# A nanobody against ribonuclease HII, one side chain at a time

Our starting design is a nanobody that sits across a patch of helices and loops on bacterial ribonuclease HII, touching it with all three CDRs. Every structure and effect on binding here is a computed estimate, untested by experiment.

Here is the target: MVKKYIIVGVDEAGRGPLAGPVVAAAVIIKEDLLPAYINDSKRLSRDRREKLYLIIKDKASEYGVGIVSPKEIDMINIHNANLLAMKKACESIKGDKKHIFYIDGIFPPKIEGIVKCIKHGDALIPVVSAASIIAKVTRDKIMEDIDKDYPMYNFKNNKGYPTKEHISCLEKYGPCEHHRKTFKPILQL

And here is the starting nanobody: QVQLQESGGGLVQPGSSLRLSCAASGFTFSDHVMHWVRQAPGKGPEWVSIINRNSKVINYATSVKGRFSISRDNPSKTLYLQMNSLRPEDSAVYYCARMINSGGVPVKELMSKDYRGQGTQVTVSS

This is the structural model for those sequences.
């Protein structure tokens, strides 16, 4: 077999939060352009993660982002919304070349191409770690923008996750349009 | 200099209505979440209502829900509280307060002069 395949790393951010979108990223980048510490991406400081985000955007041959809103999450659930975000990210990758998609996790999106799900892939595969960083930083920026109109929930800092402060704000102020209304803490308000 | 000026208070009978106003100056009013808080003599301060900058998030203390309505007019830099079906227990000094930092704000902090105006007296008595 003489066919060449382009490896695409895929990961998401934002399955657990009570507010905001789920975001997935698909990234094509040569592994030697990535620092060795990228596999420890979950332990990176915010500053180092943002620097890696800029490096990946500059050095990637191609990358794509898929975003699924809280309203859509409420219609199709978080599991299907995550798969849809991954599908959107992967399908934004252009060209005639054949792709192998390395998906973080165990559930593949329905896309054309060779799909390999890799449990803990963001820790094992540098291109999946790169996708994890793109997805995380992209989502964090969205939450910071939402905080401008809805600062009473402190999305700037909690990114929509169910911190003690965030739950107290929901009980006192009620949810906003960016909250996932079908998630248990909000559904029980 | 930041200024909040509450007005529209007075002495009324139970069941009456009043509309409070809060004129803002010295800051970008449209950028801030606003609150109403009140304090009756001999009692701790009580949070009354919140409105975010685009009026898409509005809520009330349970003691006033259904009777009071908060609104804002960003072009005129004015916050309002429409108070209907007033009761003697609504008697208090009413303050408007601006939210300065992100996150939840304890009512005690909203009562500091950095956050609120001078207040307007509402007295509901037979």
């Amino acid at each position: 077999m003489v066919k060449k395949y382009i490896i695409v790393g895929v990961d998401e951010a934002g399955r657990g939060p009570l507010a905001g979108p789920v975001v997935a990223a698909a990234v094509i980048i040569k592994e030697d352009l990535l620092p060795a510490y990228i596999n420890d991406s979950k332990r990176l400081s915010r500053d180092r993660r943002e620097k890696l985000y800029l490096i990946i955007k500059d050095k990637a041959s191609e990358y794509g982002v898929g975003i699924v809103s809280p309203k859509e999450i409420d219609m199709i659930n978080i599991h299907n919304a995550n798969l849809l975000a991954m599908k959107k990210a992967c399908e934004s990758i252009k060209g005639d070349k054949k792709h192998i998609f390395y998906i973080d996790g165990i559930f593949p999106p329905k896309i054309e191409g060779i799909v390999k799900c890799i449990k803990h892939g963001d820790a094992l595969i540098p291109v999946v770690s790169a996708a994890s960083i793109i997805a995380k930083v992209t989502r964090d920026k969205i939450m910071e923008d939402i905080d401008k109109d809805y600062p009473m929930y402190n999305f700037k800092n909690n990114k929509g996750y169910p911190t003690k402060e965030h739950i107290s704000c929901l009980e006192k102020y009620g949810p906003c349009e960016h909250h996932r209304k079908t998630f248990k803490p909000i559904l029980q308000l | 200099q930041v200024q909040l000026q509450e007005s529209g208070g007075g002495l009324v009978q139970p069941g009456s209505s009043l509309r409070l106003s809060c004129a803002a100056s010295g800051f970008t009013f449209s950028d801030h979440v606003m609150h109403w808080v009140r304090q009756a003599p001999g009692k701790g301060p009580e949070w009354v209502s919140i409105i975010n900058r685009n009026s898409k998030v509005i809520n009330y203390a349970t003691s006033v829900k259904g009777r009071f309505s908060i609104s804002r007019d960003n072009p005129s830099k004015t916050l309002y509280l429409q108070m209907n079906s007033l009761r003697p227990e609504d008697s208090a000094v009413y303050y408007c307060a601006r939210m300065i930092n992100s996150g939840g704000v304890p009512v005690k902090e909203l009562m500091s002069k950095d956050y609120r105006g001078q207040g307007t007296q509402v007295t509901v008595s037979s």

Numbering is sequential, with no antibody scheme, so the residues we discuss up to 126 are the binder's, and those from 147 upward are the target's.

At the center, the binder's Val33, Ile50 and Met99 gather around the target's Met152, while His35 and Trp47 rest against Tyr173. CDR2 reaches Lys148 and Asp149, and CDR3 runs past Asp147, Pro151 and Glu165. We compare each candidate with the parent sequence, meaning the best design so far.

## The hydrophobic center and its neighbors

We begin with I50L, where isoleucine lies against the target's Met152 and Tyr173. As a result of this replacement, predicted affinity drops sharply, and no reliable pose emerges. Leucine is the same size but branches differently, so shape probably matters here.

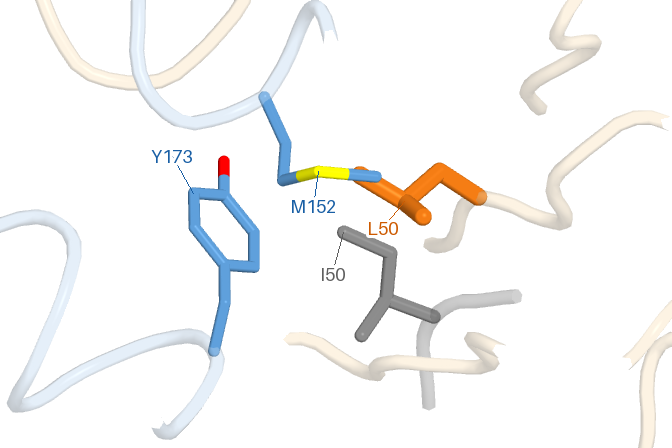
I50L, with the old side chain in gray, the new in orange, and target Met152 and Tyr173 in blue. Only one of the repeated predictions is pictured each time, with dashes for its possible hydrogen bonds; the description keeps to bonds found in a majority of the models.

Now take G104L in CDR3, where glycine offers just a backbone hydrogen bond to Glu165. Benchmarked against the parent sequence, this candidate ranks far higher for predicted binding. Leucine keeps that bond and reaches Cys169, Lys172 and Tyr173. Covering this surface apparently outweighs losing the bond from Ser102 to Asp147 in this model. We carry G104L forward.

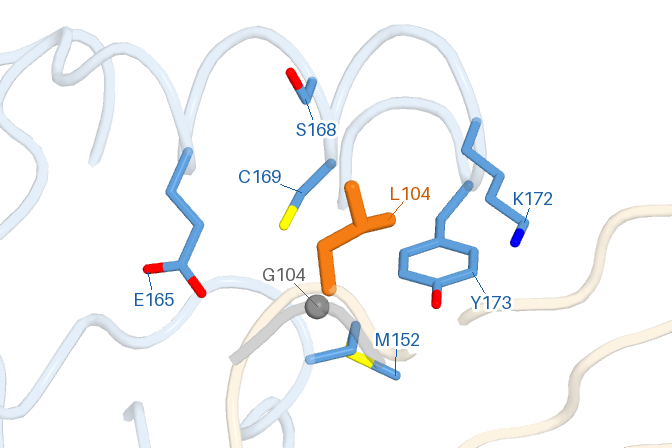
G104L near target Glu165, Cys169, Lys172 and Tyr173.

V57L lengthens a CDR2 side chain that touches Tyr150, Met152 and Cys176. Given this replacement, the candidate is expected to surpass its parent in binding. Leucine retains Tyr150 and Met152 and adds Tyr153. That packing seems to repay the loss of Asn52's packing and of a salt bridge from Lys56 to Glu177. V57L joins the parent sequence.

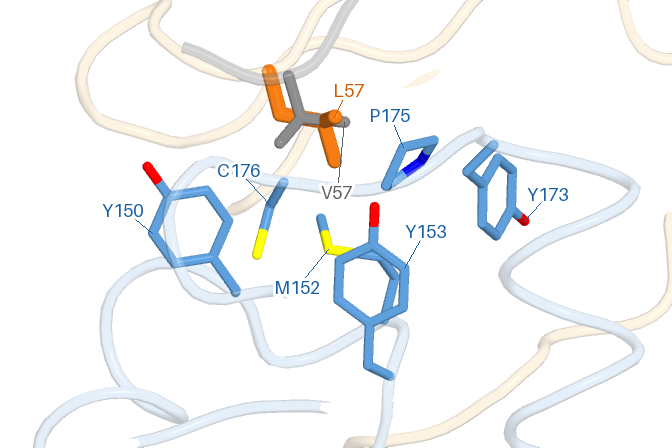
V57L among target Tyr150, Met152, Tyr153 and Cys176.

## Along CDR2 and CDR3

R53D reverses a charge. The arginine forms a salt bridge with Asp149 and a hydrogen bond to the backbone of Lys148. The predicted effect on affinity is strongly detrimental, and the binder cannot be placed with confidence. Aspartate would presumably repel Asp149, where arginine attracts it.

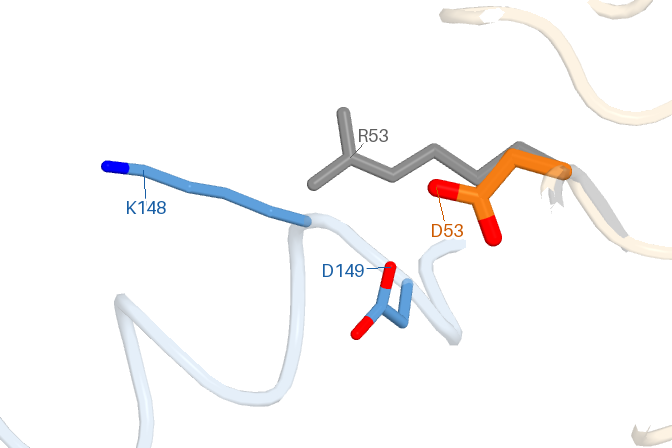
R53D laid onto the parent's pose, beside target Lys148 and Asp149.

Next we pair L57K with G103F. Leu57 nestles against Tyr150, Met152 and Tyr153, while Gly103 bonds backbone to backbone with Pro151. With both replacements, computed affinity falls steeply, and there is no dependable pose. A charge in a hydrophobic patch or bulk at a close approach could be responsible, and this candidate cannot separate them.

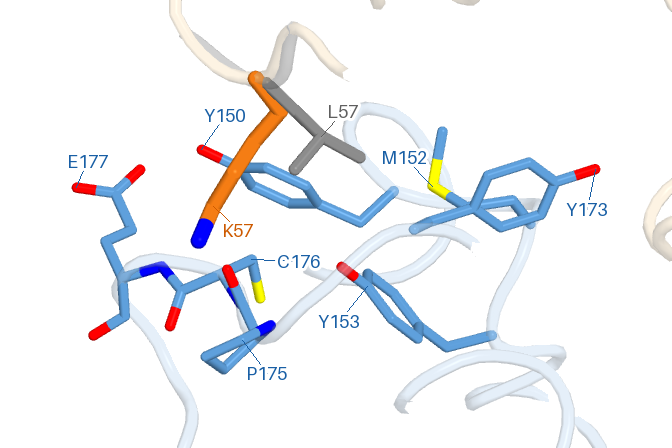
L57K laid onto the parent's pose, near target Tyr150, Met152 and Tyr153.

S102Y replaces a serine that, in the current parent, bonds to Asp147 and touches Pro151 and Asn154. Against that parent, it ranks far lower for modeled binding. Tyrosine lands elsewhere, bonding to the backbones of Leu170 and Glu171 and touching Tyr173 and Gly174, while Met99 leaves Pro151. The ring probably fits poorly in serine's place.

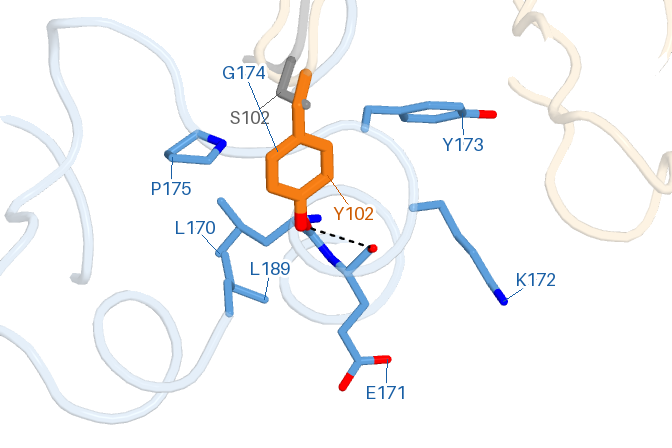
S102Y near target Leu170, Glu171, Tyr173 and Gly174, with the parent laid onto the candidate's pose.

Consider N52E, where asparagine hydrogen-bonds to the backbone of Asp149. We expect this candidate to fall far short of its parent in binding. The pose changes, putting glutamate against Lys172 and Tyr173. A plausible reason is that its side chain cannot donate a hydrogen bond and would bring negative charge toward Asp149.

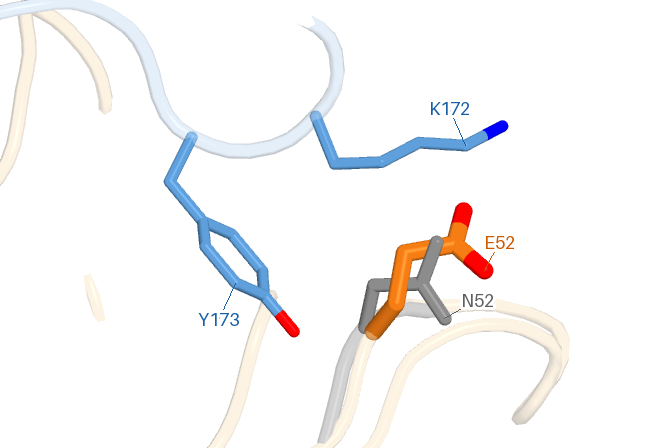
N52E beside target Lys172 and Tyr173, with the parent laid onto the candidate's pose.

## Around the target's Tyr173

L104A trims the leucine lying on Cys169 and Tyr173. The modeled effect on affinity is detrimental. Alanine only grazes that surface, and although Lys56 regains its salt bridge, the lost hydrophobic contact appears to matter more.

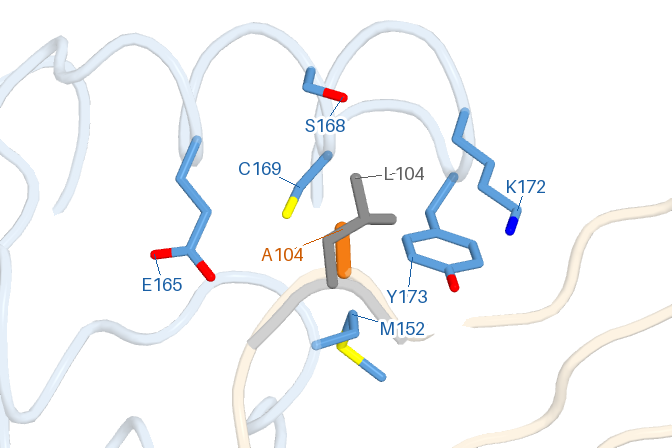
L104A near target Met152, Glu165, Cys169 and Tyr173.

Now combine S102K with L104A, changing both the serine bonded to Asp147 and that same leucine. As a result, predicted affinity decreases greatly. Lysine forms a salt bridge with Asp147 and still touches Pro151 and Asn154, while alanine meets only Cys169. Since L104A alone costs less, lysine probably adds a penalty, though its contacts do not show why.

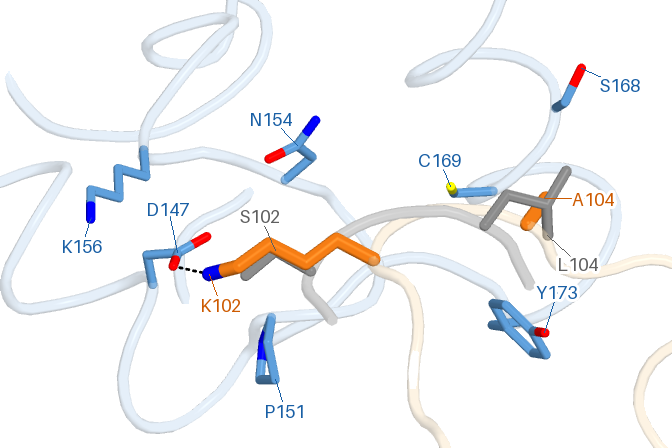
S102K and L104A with target Asp147, Pro151, Asn154 and Cys169.

N59F replaces an asparagine that rests on Tyr173 and bonds to its backbone. Compared with the parent sequence, the candidate ranks much lower for predicted binding. Phenylalanine touches Tyr173 and Gly174, but the hydrogen bond is gone and His35 loses Tyr173. The ring seems a poor substitute for a well-placed amide.

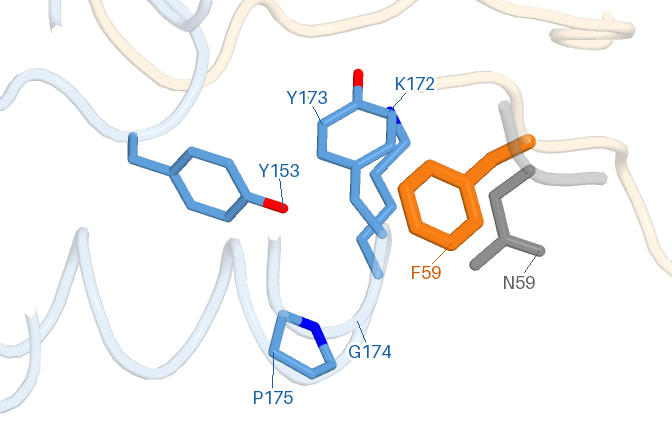
N59F beside target Tyr173 and Gly174.

## The acidic flanks

R53Y comes together with M99W. Arg53 pairs with Asp149, and Met99 covers Pro151 and Met152. Given both replacements, binding is expected to fall well below the parent's, and no convincing pose appears. Tyrosine cannot make the salt bridge and tryptophan may crowd the center, so either could contribute.

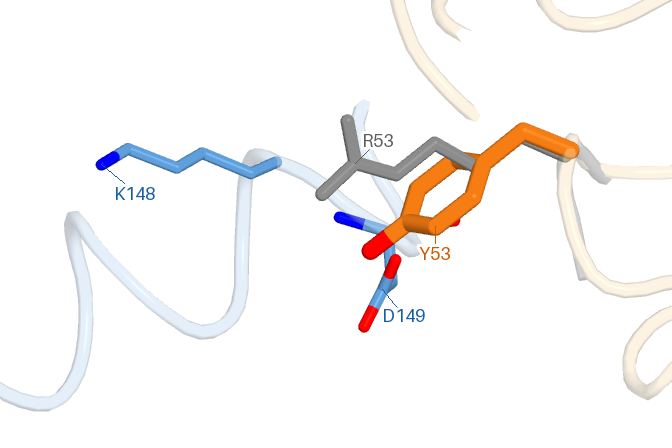
R53Y laid onto the parent's pose, beside target Lys148 and Asp149.

R53E with L104D puts acids in place of the arginine at Asp149 and the leucine on Cys169 and Tyr173. The computed effect on affinity is severely detrimental, with the pose left uncertain. Repulsion from Asp149 and Glu165, respectively, is plausible, but we cannot apportion the loss.

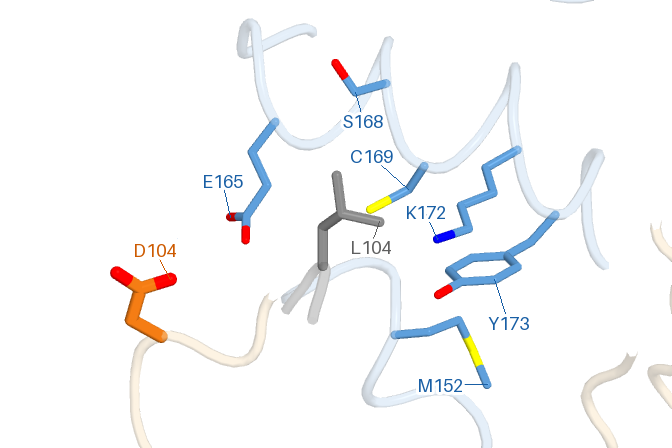
L104D laid onto the parent's pose, near target Glu165, Cys169 and Tyr173.

## Around the target's Pro151 and Met152

G103Y adds a ring where the binder's backbone bonds to that of Pro151. As a result, modeled affinity decreases sharply, and no trustworthy pose is found. Glycine probably permits a close approach or a turn that rings cannot manage, which also fits the candidate carrying G103F.

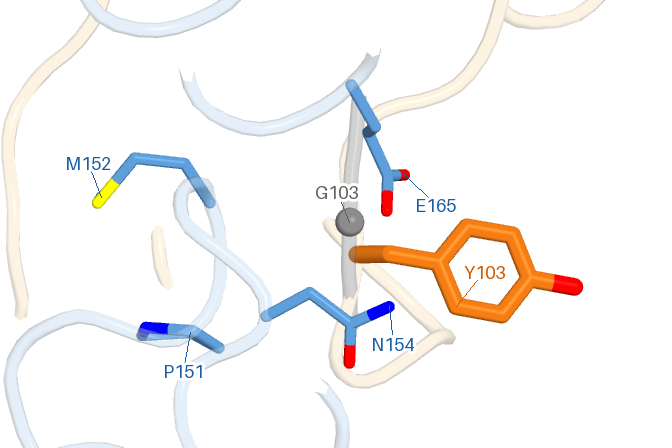
G103Y laid onto the parent's pose, near target Pro151, Met152, Asn154 and Glu165.

S102F returns us to the serine contacting Asp147, Pro151 and Asn154. Benchmarked against its parent, this candidate ranks lower for predicted binding. Phenylalanine keeps only Pro151, though Lys56 again pairs with Glu177. Losing serine's compact polar fit is the likely cost, a milder one than with tyrosine.

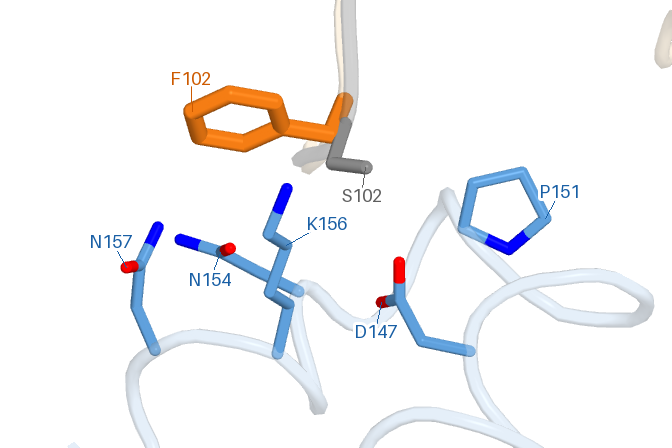
S102F near target Asp147, Pro151 and Asn154.

Over in CDR1, V33Y enlarges a valine seated on Pro151 and Met152. This candidate is expected to trail its parent in binding by a wide margin. It has no reliable pose, perhaps because the center leaves no room for tyrosine.

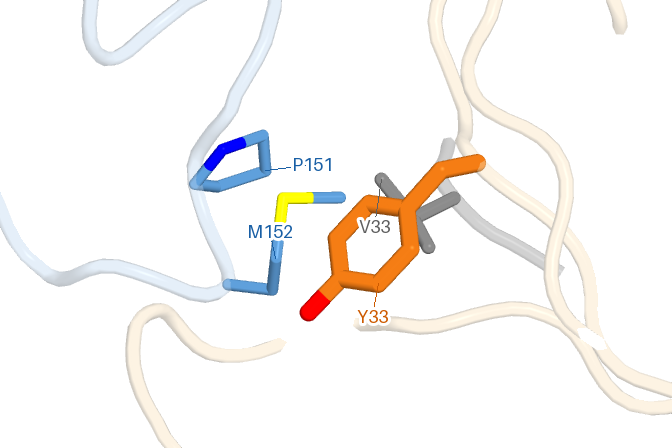
V33Y laid onto the parent's pose, beside target Pro151 and Met152.

L57Y puts a ring where leucine meets Tyr150, Met152 and Tyr153. The predicted effect on affinity is very unfavorable. Tyrosine touches Tyr173 and bonds to its backbone, but gives up Tyr153, and Asn59 no longer rests on Tyr173. We can infer that the extra bulk disturbs a closer fit.

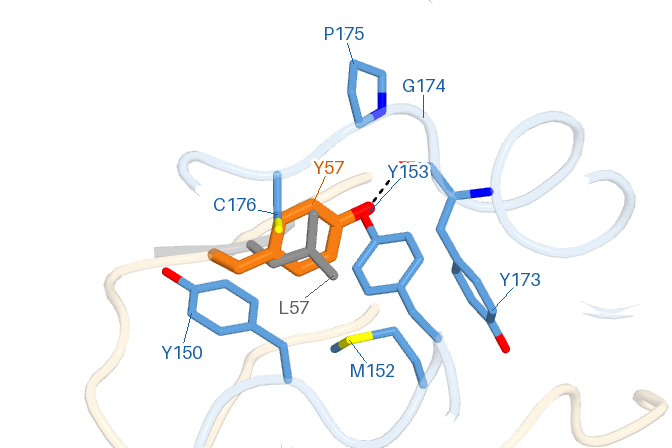
L57Y among target Tyr150, Met152, Tyr153 and Tyr173.

## Beside the target's Cys169 and Cys176

Now take L104F with K108E. Leu104 covers Cys169 and Tyr173, while Lys108 has no lasting contact with the target. With this pair, predicted affinity increases. Phenylalanine spreads across Glu165, Ser168, Cys169, Lys172 and Tyr173, and its backbone bonds to Met152 as well as Glu165. Glu108 makes no steady contact either, so the ring is the more visible explanation, but neither replacement is tested alone. Both carry forward.

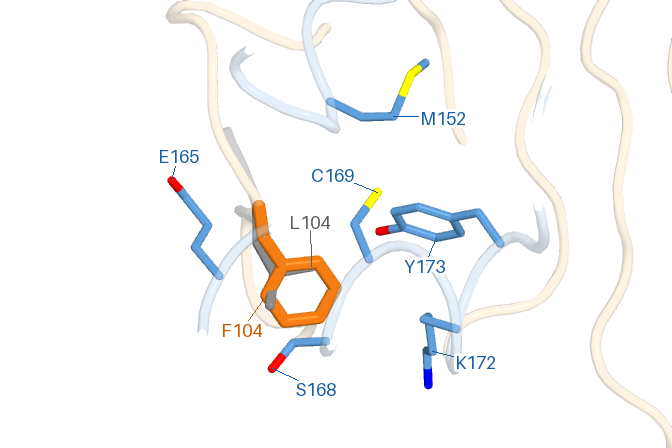
L104F with target Met152, Glu165, Ser168, Cys169, Lys172 and Tyr173.

K56E comes with L57Q. Lys56 just brushes Tyr150 and Glu177, while Leu57 contacts Tyr150, Met152, Tyr153 and Cys176. Against the updated parent sequence, this candidate ranks far lower for computed binding. Glu56 bonds to Tyr150 but sits near the like-charged Glu177. Gln57 bonds to Tyr153 and the backbones of Tyr173 and Pro175, while Phe104 loses its bond to Met152. Repulsion and the cost of stripping water from polar groups may outweigh the new bonds.

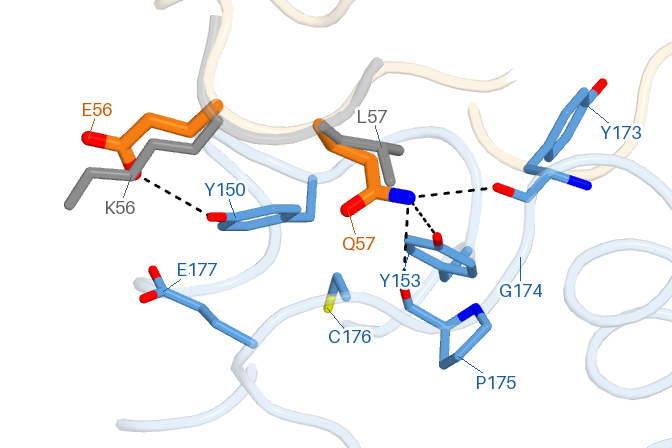
K56E and L57Q near target Tyr150, Tyr153, Tyr173, Pro175 and Glu177.

## The whole interface

The best design overall carries V57L, G104F and K108E, and ranks far above the start in predicted binding.

Its sequence is: QVQLQESGGGLVQPGSSLRLSCAASGFTFSDHVMHWVRQAPGKGPEWVSIINRNSKLINYATSVKGRFSISRDNPSKTLYLQMNSLRPEDSAVYYCARMINSGFVPVEELMSKDYRGQGTQVTVSS

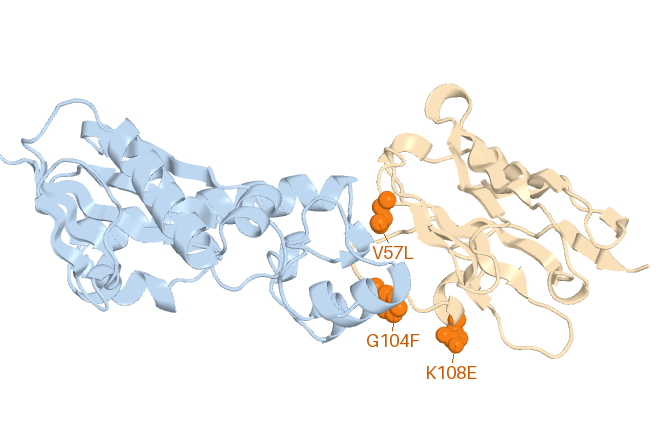
The final complex, with the target in pale blue, the binder in pale orange, and side chains that differ from the start as orange spheres.

So what does this target want? The predictions favor a closely fitted hydrophobic center, with the binder's Val33, Ile50 and Met99 around Met152, and His35 and Trp47 against Tyr173. They favor a large hydrophobic side chain at 104, either leucine or, as modeled alongside Glu108, phenylalanine. At 57, leucine fares better than both valine and tyrosine.

Around that center, they favor a positive Arg53 facing Asp149, small amides at 52 and 59 that bond to the target's backbone, serine at 102 and glycine at 103. They discourage acids at 52 and 53, rings at 33, 57, 59, 102 and 103, and even a change of branching at 50. In these models, a new hydrogen bond or salt bridge is no guarantee of improvement when it comes at the expense of fit.